# Tuning a minibinder against a bacterial isomerase

The target is a bacterial 1-(5-phosphoribosyl)-5-[(5-phosphoribosylamino)methylideneamino] imidazole-4-carboxamide isomerase.

Target sequence: MNNQFKIVPALDIIDGKCVRLFKGDYSKKTIYNKDPVDLAKFFLNNGFELLHMVDLDGAKNGHPVNLSTLEKIAKTGIKIEFGGGLRTKKDLQKVNDCGANFLILGSSLLTNIEEIKSWESDFKNKLVAGIDSKNNMVCTHGWESESQFSISTVLKKISGINFSHLICTDINKDGTLKGPNFKQLKEISNLCDIPIFASGGVSNIDDIKKLKQLKNGITGVIVGKAFYEGKIKIEEMLKC

Starting binder sequence: MSKKILREAREDMVEAYESGKMSEEAALNAFVEKLDAEGLSSIEQFLFFQDAVAAFSEGPEALRALIYK

The two are predicted to dock like this:
């Protein structure tokens, strides 16, 4: 049993730079770090092992875009889970060749599940399932559409695929700073044995401590908005 | 340098926002651009960005106090 709980900083990337989107609006962004490599080194030197990298250009365009930035960050030695626009085997191969350690599949889970199973042998232990939900229904297309599938149905559909971990986001909690959906995370952990990274709603260090105390299948947390907005300082995360 | 340049950048940001010339997002972006132009490291830019966002969240007193922090 891996008893190492991971705190995973999120980096949102546009045009090779770390950005903060105001309310998810691509037109209202602040560039807070023009050198993501320096920020990655900072996290690595402080003991963070994994970054959650979101290619916002890739998500918008439907294929990976920030590959040069990915390659440079990978050269620091920090591990990277990469998402945004991964739709084809070729997309996965490009991202993998640039040094991503994990490849995050979101909307593809609902549209390409048969193909994803065939990709497993080429990307052994690297595939990650991104499950974004609203009211327990899985969402696609940047959370604009609820699918016809519940979380439990999607978990059953992917059960034959050896995912490294799940990233579970409750859309109703994301960006709210009102705490994670602890009940849903516990329910998901009871439905599968795949390690779960919690995403969305983290507002303070006590939320992280509570997630860590759940133990059963909840093995990590992705921290974005709370960190960028100064609600959680890096030294607090280090003491967890 | 650093204290005078940082104070001036913070003053410019706060005035742009409080006068209504810029939104919070625009004022924060201009702040980070000024820090970059003054040669602060990318980590310094990030950490001072973080302090600024927290001050916006706390309100006008925190925002003005940030200038002299």
């Amino acid at each position: 049993m891996n008893n190492q709980f991971k705190i995973v900083p999120a980096l949102d990337i546009i045009d090779g730079k770390c950005v903060r989107l105001f309310k998810g609006d691509y037109s209202k962004k602040t560039i807070y770090n023009k050198d993501p490599v320096d920020l990655a080194k900072f996290f690595l030197n402080n003991g963070f092992e994994l970054l959650h990298m979101v290619d916002l250009d890739g998500a918008k365009n439907g294929h990976p875009v920030n590959l040069s930035t990915l390659e440079k960050i990978a050269k620091t030695g920090i591990k990277i889970e990469f998402g945004g626009g991964l739709r084809t085997k070729k997309d996965l191969q490009k991202v993998n060749d640039c040094g991503a350690n994990f490849l995050i599949l979101g909307s593809s889970l609902l549209t390409n599940i048969e193909e994803i199973k065939s990709w497993e042998s080429d990307f052994k232990n690297k595939l990650v399932a991104g499950i974004d939900s609203k009211n327990n229904m899985v969402c696609t297309h940047g959370w604009e559409s609820e699918s016809q599938f519940s979380i439990s149905t999607v978990l059953k559909k992917i059960s034959g695929i050896n995912f490294s971990h799940l990233i579970c986001t409750d859309i109703n909690k994301d960006g709210t700073l009102k705490g994670p959906n602890f009940k849903q995370l516990k329910e998901i952990s009871n439905l599968c044995d795949i390690p779960i990274f919690a995403s969305g709603g983290v507002s303070n260090i006590d939320d992280i401590k509570k997630l860590k105390q759940l133990k059963n299948g909840i093995t990590g947390v992705i921290v974005g908005k709370a960190f960028y907005e100064g609600k959680i300082k890096i030294e607090e995360m280090l003491k967890c | 340098m650093s204290k005078k340049i940082l104070r001036e950048a913070r003053e410019d940001m706060v005035e742009a926002y409080e006068s209504g010339k810029m939104s919070e997002e625009a004022a924060l972006n201009a702040f980070v651009e000024k820090l970059d132009a003054e040669g602060l490291s990318s980590i310094e830019q990030f950490l001072f960005f973080q302090d600024a966002v927290a001050a916006f969240s706390e309100g006008p007193e925190a925002l003005r106090a940030l200038i002299y922090k």

Every structure here is a computed model, and every effect on binding is a prediction rather than a measurement.

## 1. Phe49Tyr

Should the binder carry Phe49Tyr, its predicted affinity will hold about steady. In the binder's third helix, Phe49 rests against target Arg20, Thr30 and Tyr32. Tyrosine, which adds a hydroxyl to the ring, keeps only Tyr32, and binder Glu25 leaves target Phe22 and Lys28. These losses carry no evident cost, and the starting design remains the current lead.

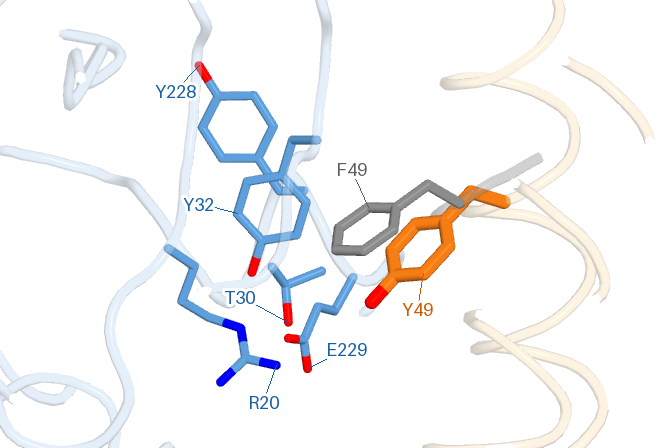
Phe49Tyr near target Arg20, Thr30 and Tyr32, with the old side chain in gray, the new one in orange and target residues in blue. These views use one predicted model apiece and draw its polar contacts as dashes; a bond that most other predictions lack is treated as absent in the text.

## 2. Ser42Asp

The modeled grip of the Ser42Asp mutant loosens. Ser42, in the third helix, hydrogen-bonds to target Asp38 and, through its backbone, to target Asn33. The mutant has no reliable docked structure, but a bulkier, negatively charged group plausibly fits poorly beside Asp38. Serine stays.

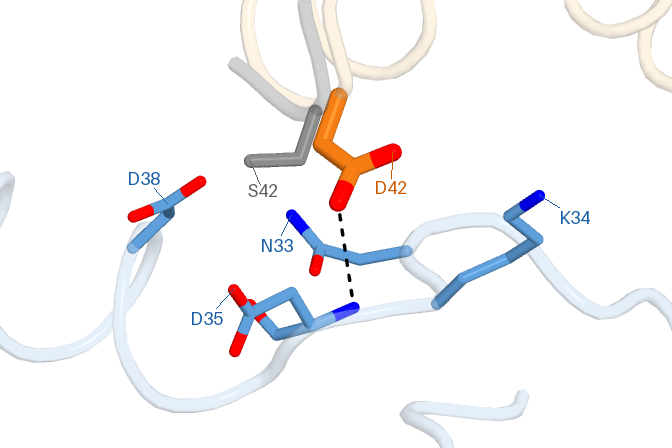
Ser42Asp with target Asn33, Lys34, Asp35 and Asp38.

## 3. Asp36Ser/Phe49Glu

Once Asp36Ser/Phe49Glu is in place, the binder is predicted to bind more loosely. Serine cannot form the salt bridge that Asp36, in the second helix, makes with target Lys34. Glutamate puts a charge where Phe49 lay against target Tyr32. With no dependable pose and two simultaneous changes, the blame cannot be assigned, and both are dropped.

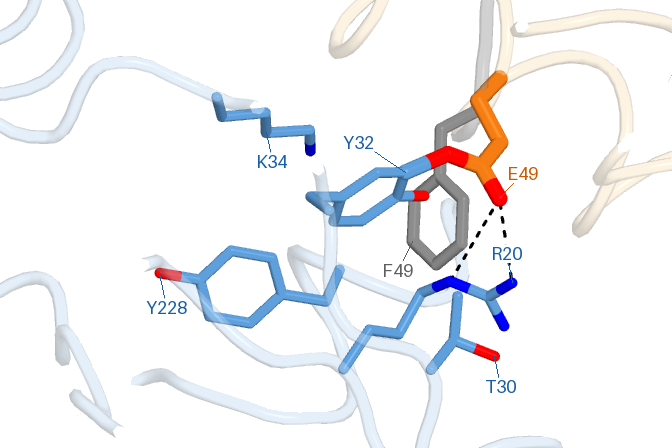
Phe49Glu with target Arg20, Thr30, Tyr32 and Lys34.

## 4. Ser42Tyr

Should the binder carry Ser42Tyr, its computed affinity will fall. The mutant cannot be placed on the target with confidence. Tyrosine retains a hydroxyl and adds no charge, so its failure alongside aspartate suggests limited room near target Asn33 and Asp38. The current lead keeps serine.

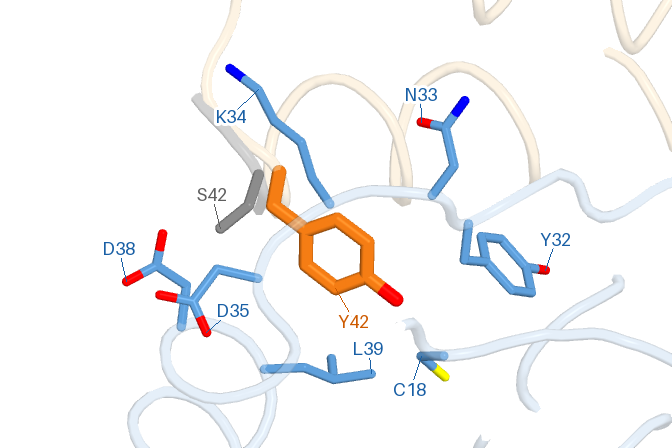
Ser42Tyr with target Tyr32, Asn33, Asp38 and Leu39.

## 5. Phe46Ile/Gln50Asn

The predicted grip of the Phe46Ile/Gln50Asn mutant loosens. Binder Phe46 sits in a hydrophobic patch formed by target Tyr32, Leu39, Phe227 and Tyr228. One helical turn along, Gln50 hydrogen-bonds to the backbone of target Phe227 and lies against Gly230. Both replacements have less reach, so either could be responsible, and no trustworthy pose emerges to separate them. Neither is kept.

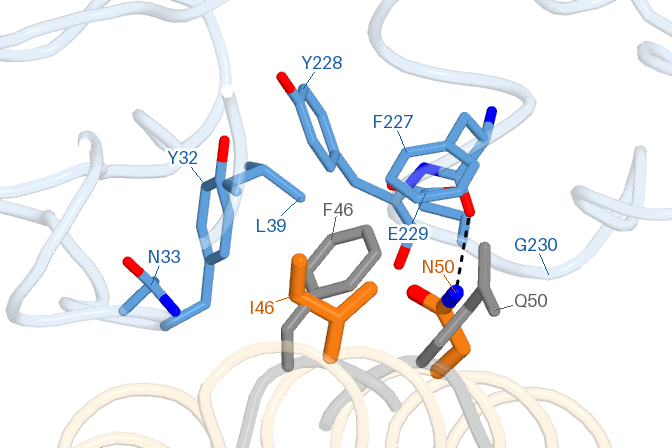
Phe46Ile/Gln50Asn with target Tyr32, Leu39, Phe227, Tyr228 and Gly230.

## 6. Ala54Lys

Once Ala54Lys is introduced, the binder is expected to bind much as before. Ala54, in the third helix, only grazes target Glu229 and Gly230. Lysine settles against Gly230 but forms no salt bridge with Glu229, and this modest contact apparently adds little. The current lead is unchanged.

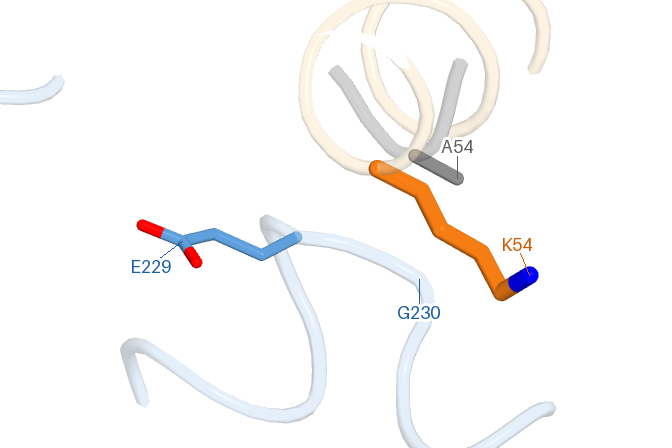
Ala54Lys with target Glu229 and Gly230.

## 7. Glu24Gln

Should the binder carry Glu24Gln, its modeled affinity will stay about level. Glu24, in the second helix, just brushes target Arg20 and Phe22, while glutamine makes no lasting contact. The charge at this peripheral position seems to matter little, and the mutation is set aside.

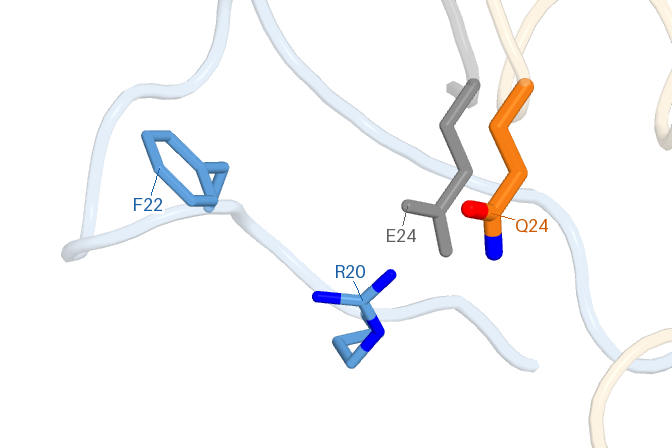
Glu24Gln with target Arg20 and Phe22.

## 8. Phe46Leu

The computed grip of the Phe46Leu mutant tightens. Leucine keeps phenylalanine's contacts with target Phe227 and Tyr228 but gives up Tyr32 and Leu39. Binder Glu25 also leaves target Phe22 and Lys28, and binder Phe49 leaves target Arg20.

Lost contacts do not explain a gain. One possibility is that leucine, hydrophobic and well suited to a helix, fits the patch more comfortably than a rigid ring. This mutant becomes the current lead.

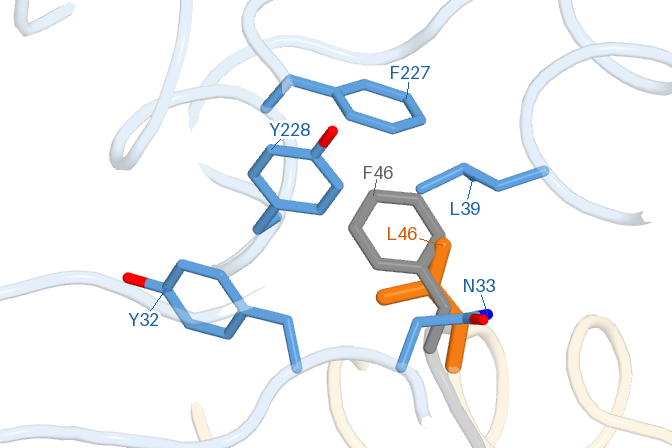
Phe46Leu with target Tyr32, Leu39, Phe227 and Tyr228.

## 9. Ser42Glu

Once Ser42Glu is in place, the binder is predicted to bind more loosely. Ser42 holds its backbone hydrogen bond to target Asn33 in the current lead, whereas the mutant finds no convincing pose. Aspartate, tyrosine and glutamate are all larger than serine, making crowding the simplest shared explanation. Repulsion from target Asp38 may further penalize the acids. Serine is retained.

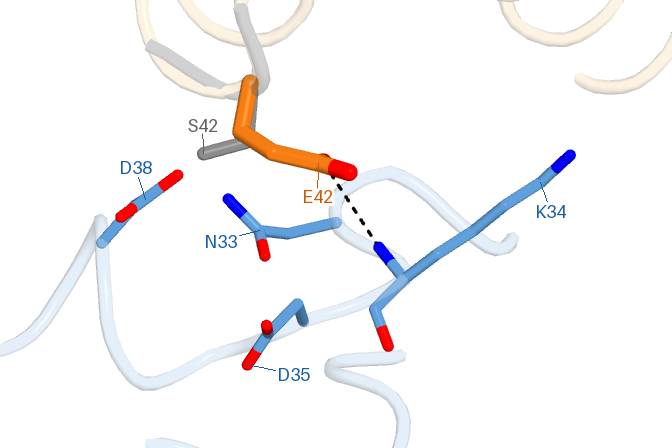
Ser42Glu with target Asn33, Lys34, Asp35 and Asp38.

## 10. Val53His

Should the binder carry Val53His, its predicted affinity will rise. Val53, in the third helix, leans on target Glu229 but has no polar group to offer it. Histidine preserves that packing and adds a hydrogen bond to Glu229, while binder Ser57 gains one to target Lys231. A ring that can both pack and donate a hydrogen bond appears to suit this acidic neighbor. His53 joins Leu46 in the current lead.

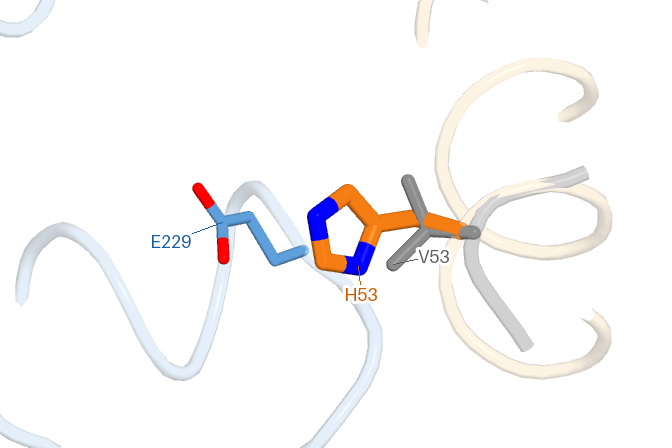
Val53His with target Glu229.

## 11. Leu47Pro

The modeled grip of the Leu47Pro mutant loosens sharply. Neither residue makes sustained contact with the target, yet the effects spread along the third helix. Binder Leu46 loses target Tyr228, His53 loses its hydrogen bond to target Glu229, and Ser42 trades a bond to target Asp38 for one to Asn33. Proline lacks the backbone NH that a helix relies on, so it probably distorts the main binding helix. Leucine stays.

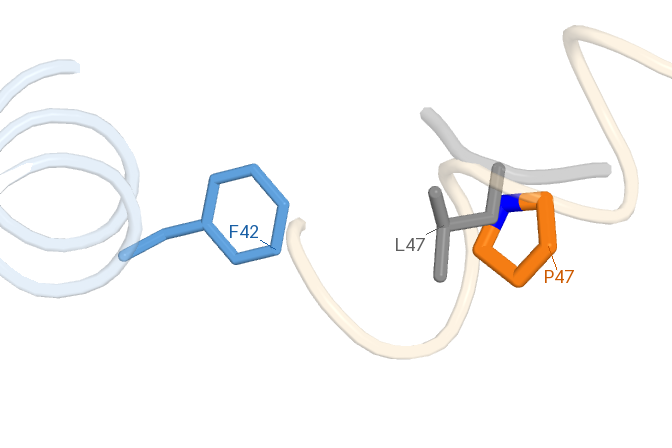
Leu47Pro with target Phe42.

## 12. Leu46Val

Once Leu46Val is introduced, the binder is expected to bind far more loosely. Leu46 reaches target Tyr228 in the current lead, but the valine mutant yields no reliable complex. Valine is shorter and branches next to the backbone, which may leave the patch unfilled and weaken the helix. Isoleucine shares that branching, although it was tested only in a pair. The mutation is discarded.

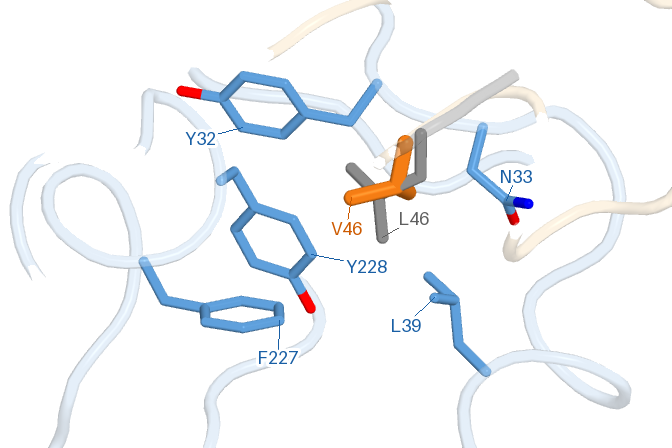
Leu46Val with target Tyr32, Leu39, Phe227 and Tyr228.

## 13. Leu46Gln

Should the binder carry Leu46Gln, its computed affinity will fall steeply. No dependable pose replaces the one in which Leu46 meets target Tyr228. Glutamine is long enough, but its amide is costly to bury among hydrophobic side chains. The position seems to need both reach and nonpolar character, so leucine remains.

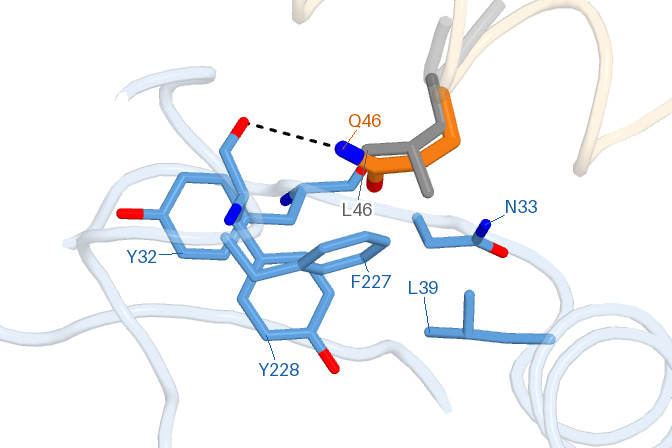
Leu46Gln with target Tyr32, Leu39, Phe227 and Tyr228.

## 14. Gln50Phe

The predicted grip of the Gln50Phe mutant loosens greatly. Binder Gln50 hydrogen-bonds to the backbone of target Phe227 and nestles against Gly230. Phenylalanine cannot make that bond and may be too bulky so close to the target's main chain. This is an inference, since the mutant's placement is uncertain. Glutamine is kept.

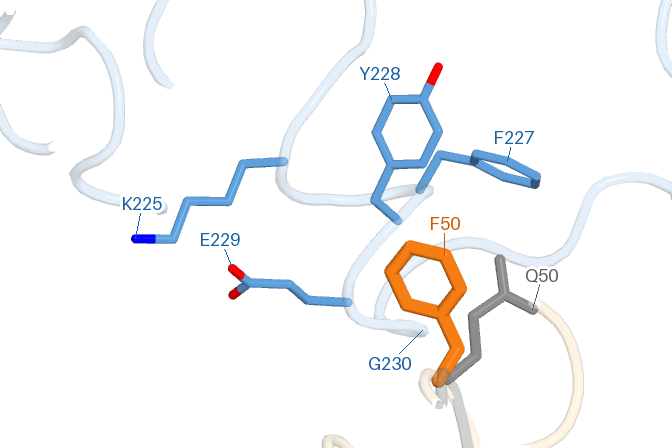
Gln50Phe laid onto the earlier design's pose, with target Phe227, Tyr228, Glu229 and Gly230.

## 15. Asp36Glu/Ala54Arg

Once Asp36Glu/Ala54Arg is in place, the binder is predicted to bind more tightly. Glu36 maintains the salt bridge to target Lys34 with a longer side chain. Arg54 replaces alanine's glancing touch with a hydrogen bond to the backbone of target Gly230, though it also brings positive charge close to target Lys233. Binder His53 gains a hydrogen bond to the backbone of target Glu229.

Arginine makes a bond that lysine did not, but neither mutation is tested alone, so the credit belongs to the pair. Both enter the current lead.

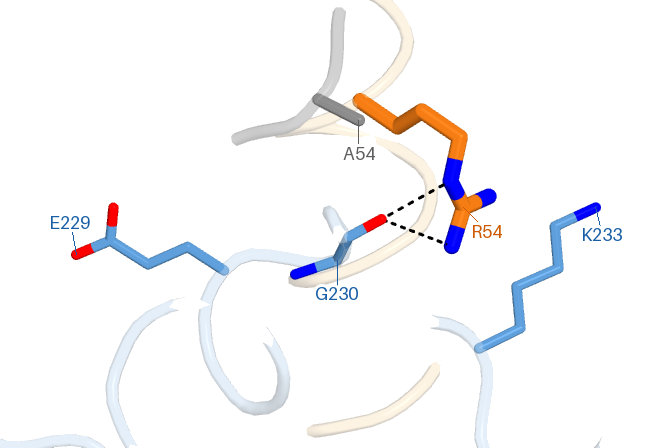
Ala54Arg with target Glu229, Gly230 and Lys233.

## 16. Glu36Arg

Should the binder carry Glu36Arg, its modeled affinity will drop sharply. The salt bridge to target Lys34 disappears, arginine finds no stable partner, and binder Phe49 slips off target Glu229. Reversing the charge likely turns attraction to Lys34 into repulsion. The current lead keeps Glu36.

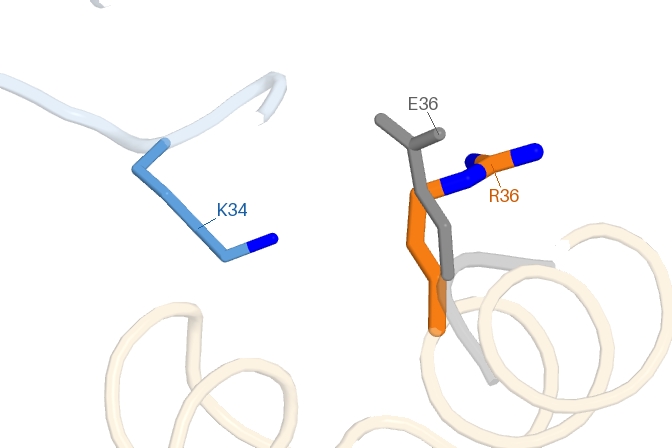
Glu36Arg with target Lys34.

## 17. Phe49Leu

The computed grip of the Phe49Leu mutant neither tightens nor loosens appreciably. Phe49 now rests on target Glu229, whereas leucine contacts target Tyr32. Binder Asn29 gains a hydrogen bond to the backbone of target Ile31, while binder Leu46 and Gln50 pick up target Phe227 and Tyr228, respectively.

In exchange, binder Ile43 leaves target Asp38 and Leu39, and His53 loses its bond to the target's Glu229 backbone. Gains and losses appear to cancel, and phenylalanine stays.

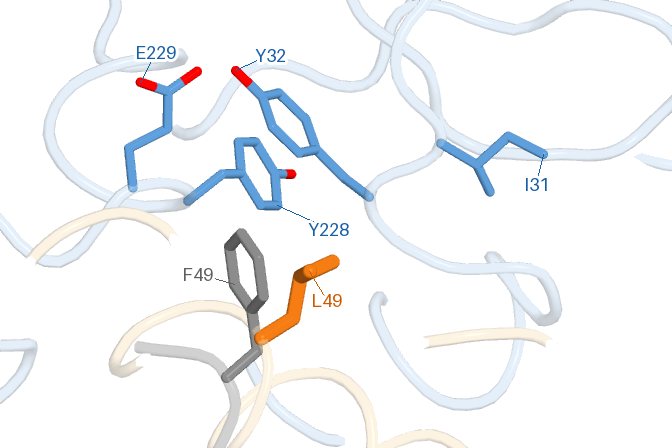
Phe49Leu with target Ile31, Tyr32, Tyr228 and Glu229.

## 18. Phe49Tyr

Once Phe49Tyr is added to the current lead, the binder is expected to bind more tightly. Tyrosine keeps phenylalanine's contact with target Glu229 and also reaches target Tyr32, although binder Ser57 loses its hydrogen bond to target Lys231.

Spanning Tyr32 and Glu229 may be the advantage, since leucine contacts Tyr32 without Glu229, as tyrosine did in the starting design. A mutation that was neutral there can evidently help once its surroundings change. This mutant becomes the current lead.

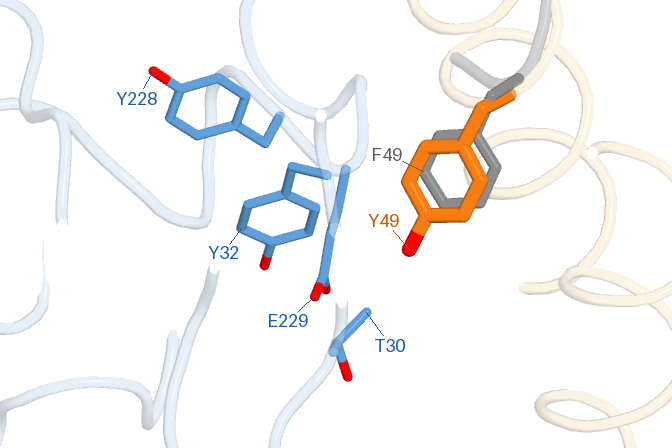
Phe49Tyr with target Thr30, Tyr32, Tyr228 and Glu229.

## What this target wants from a binder

The best design carries Asp36Glu/Phe46Leu/Phe49Tyr/Val53His/Ala54Arg and is predicted to bind far better than the starting design, with a confidently modeled interface.

Final binder sequence: MSKKILREAREDMVEAYESGKMSEEAALNAFVEKLEAEGLSSIEQLLFYQDAHRAFSEGPEALRALIYK

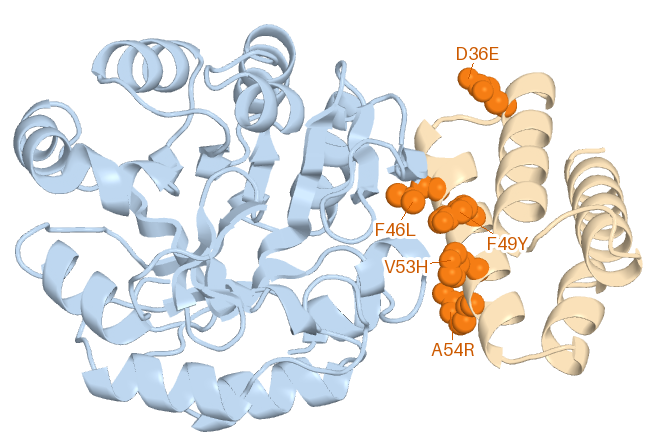
The whole final complex, with the target in pale blue, the binder in pale orange and side chains that differ from the start as orange spheres.

The predictions favor an unbroken third helix with a hydrophobic center. Binder Ile43 lies against target Asp38, Leu39 and Phe42, Leu46 meets target Tyr228, and Tyr49 spans target Tyr32 and Glu229. Leucine is the preferred residue among those tried at position 46, while tyrosine's advantage at 49 depends on the rest of the binder.

Around this center, the models favor well-matched polar groups. Binder position 36 suits an acid facing target Lys34, and 42 suits a small serine whose backbone bonds to target Asn33. Gln50 supplies an amide for the target's Phe227 backbone, and His53 hydrogen-bonds to target Glu229 and Lys231. Arg54 bonds to the target's Gly230 backbone, though its benefit is seen only together with Glu36.

The predictions argue against positive charge at binder position 36, larger or acidic residues at 42, short or polar side chains at 46, and a bulky nonpolar ring at 50. They also disfavor proline within the binding helix, even at a position such as 47 that makes no lasting contact with the target.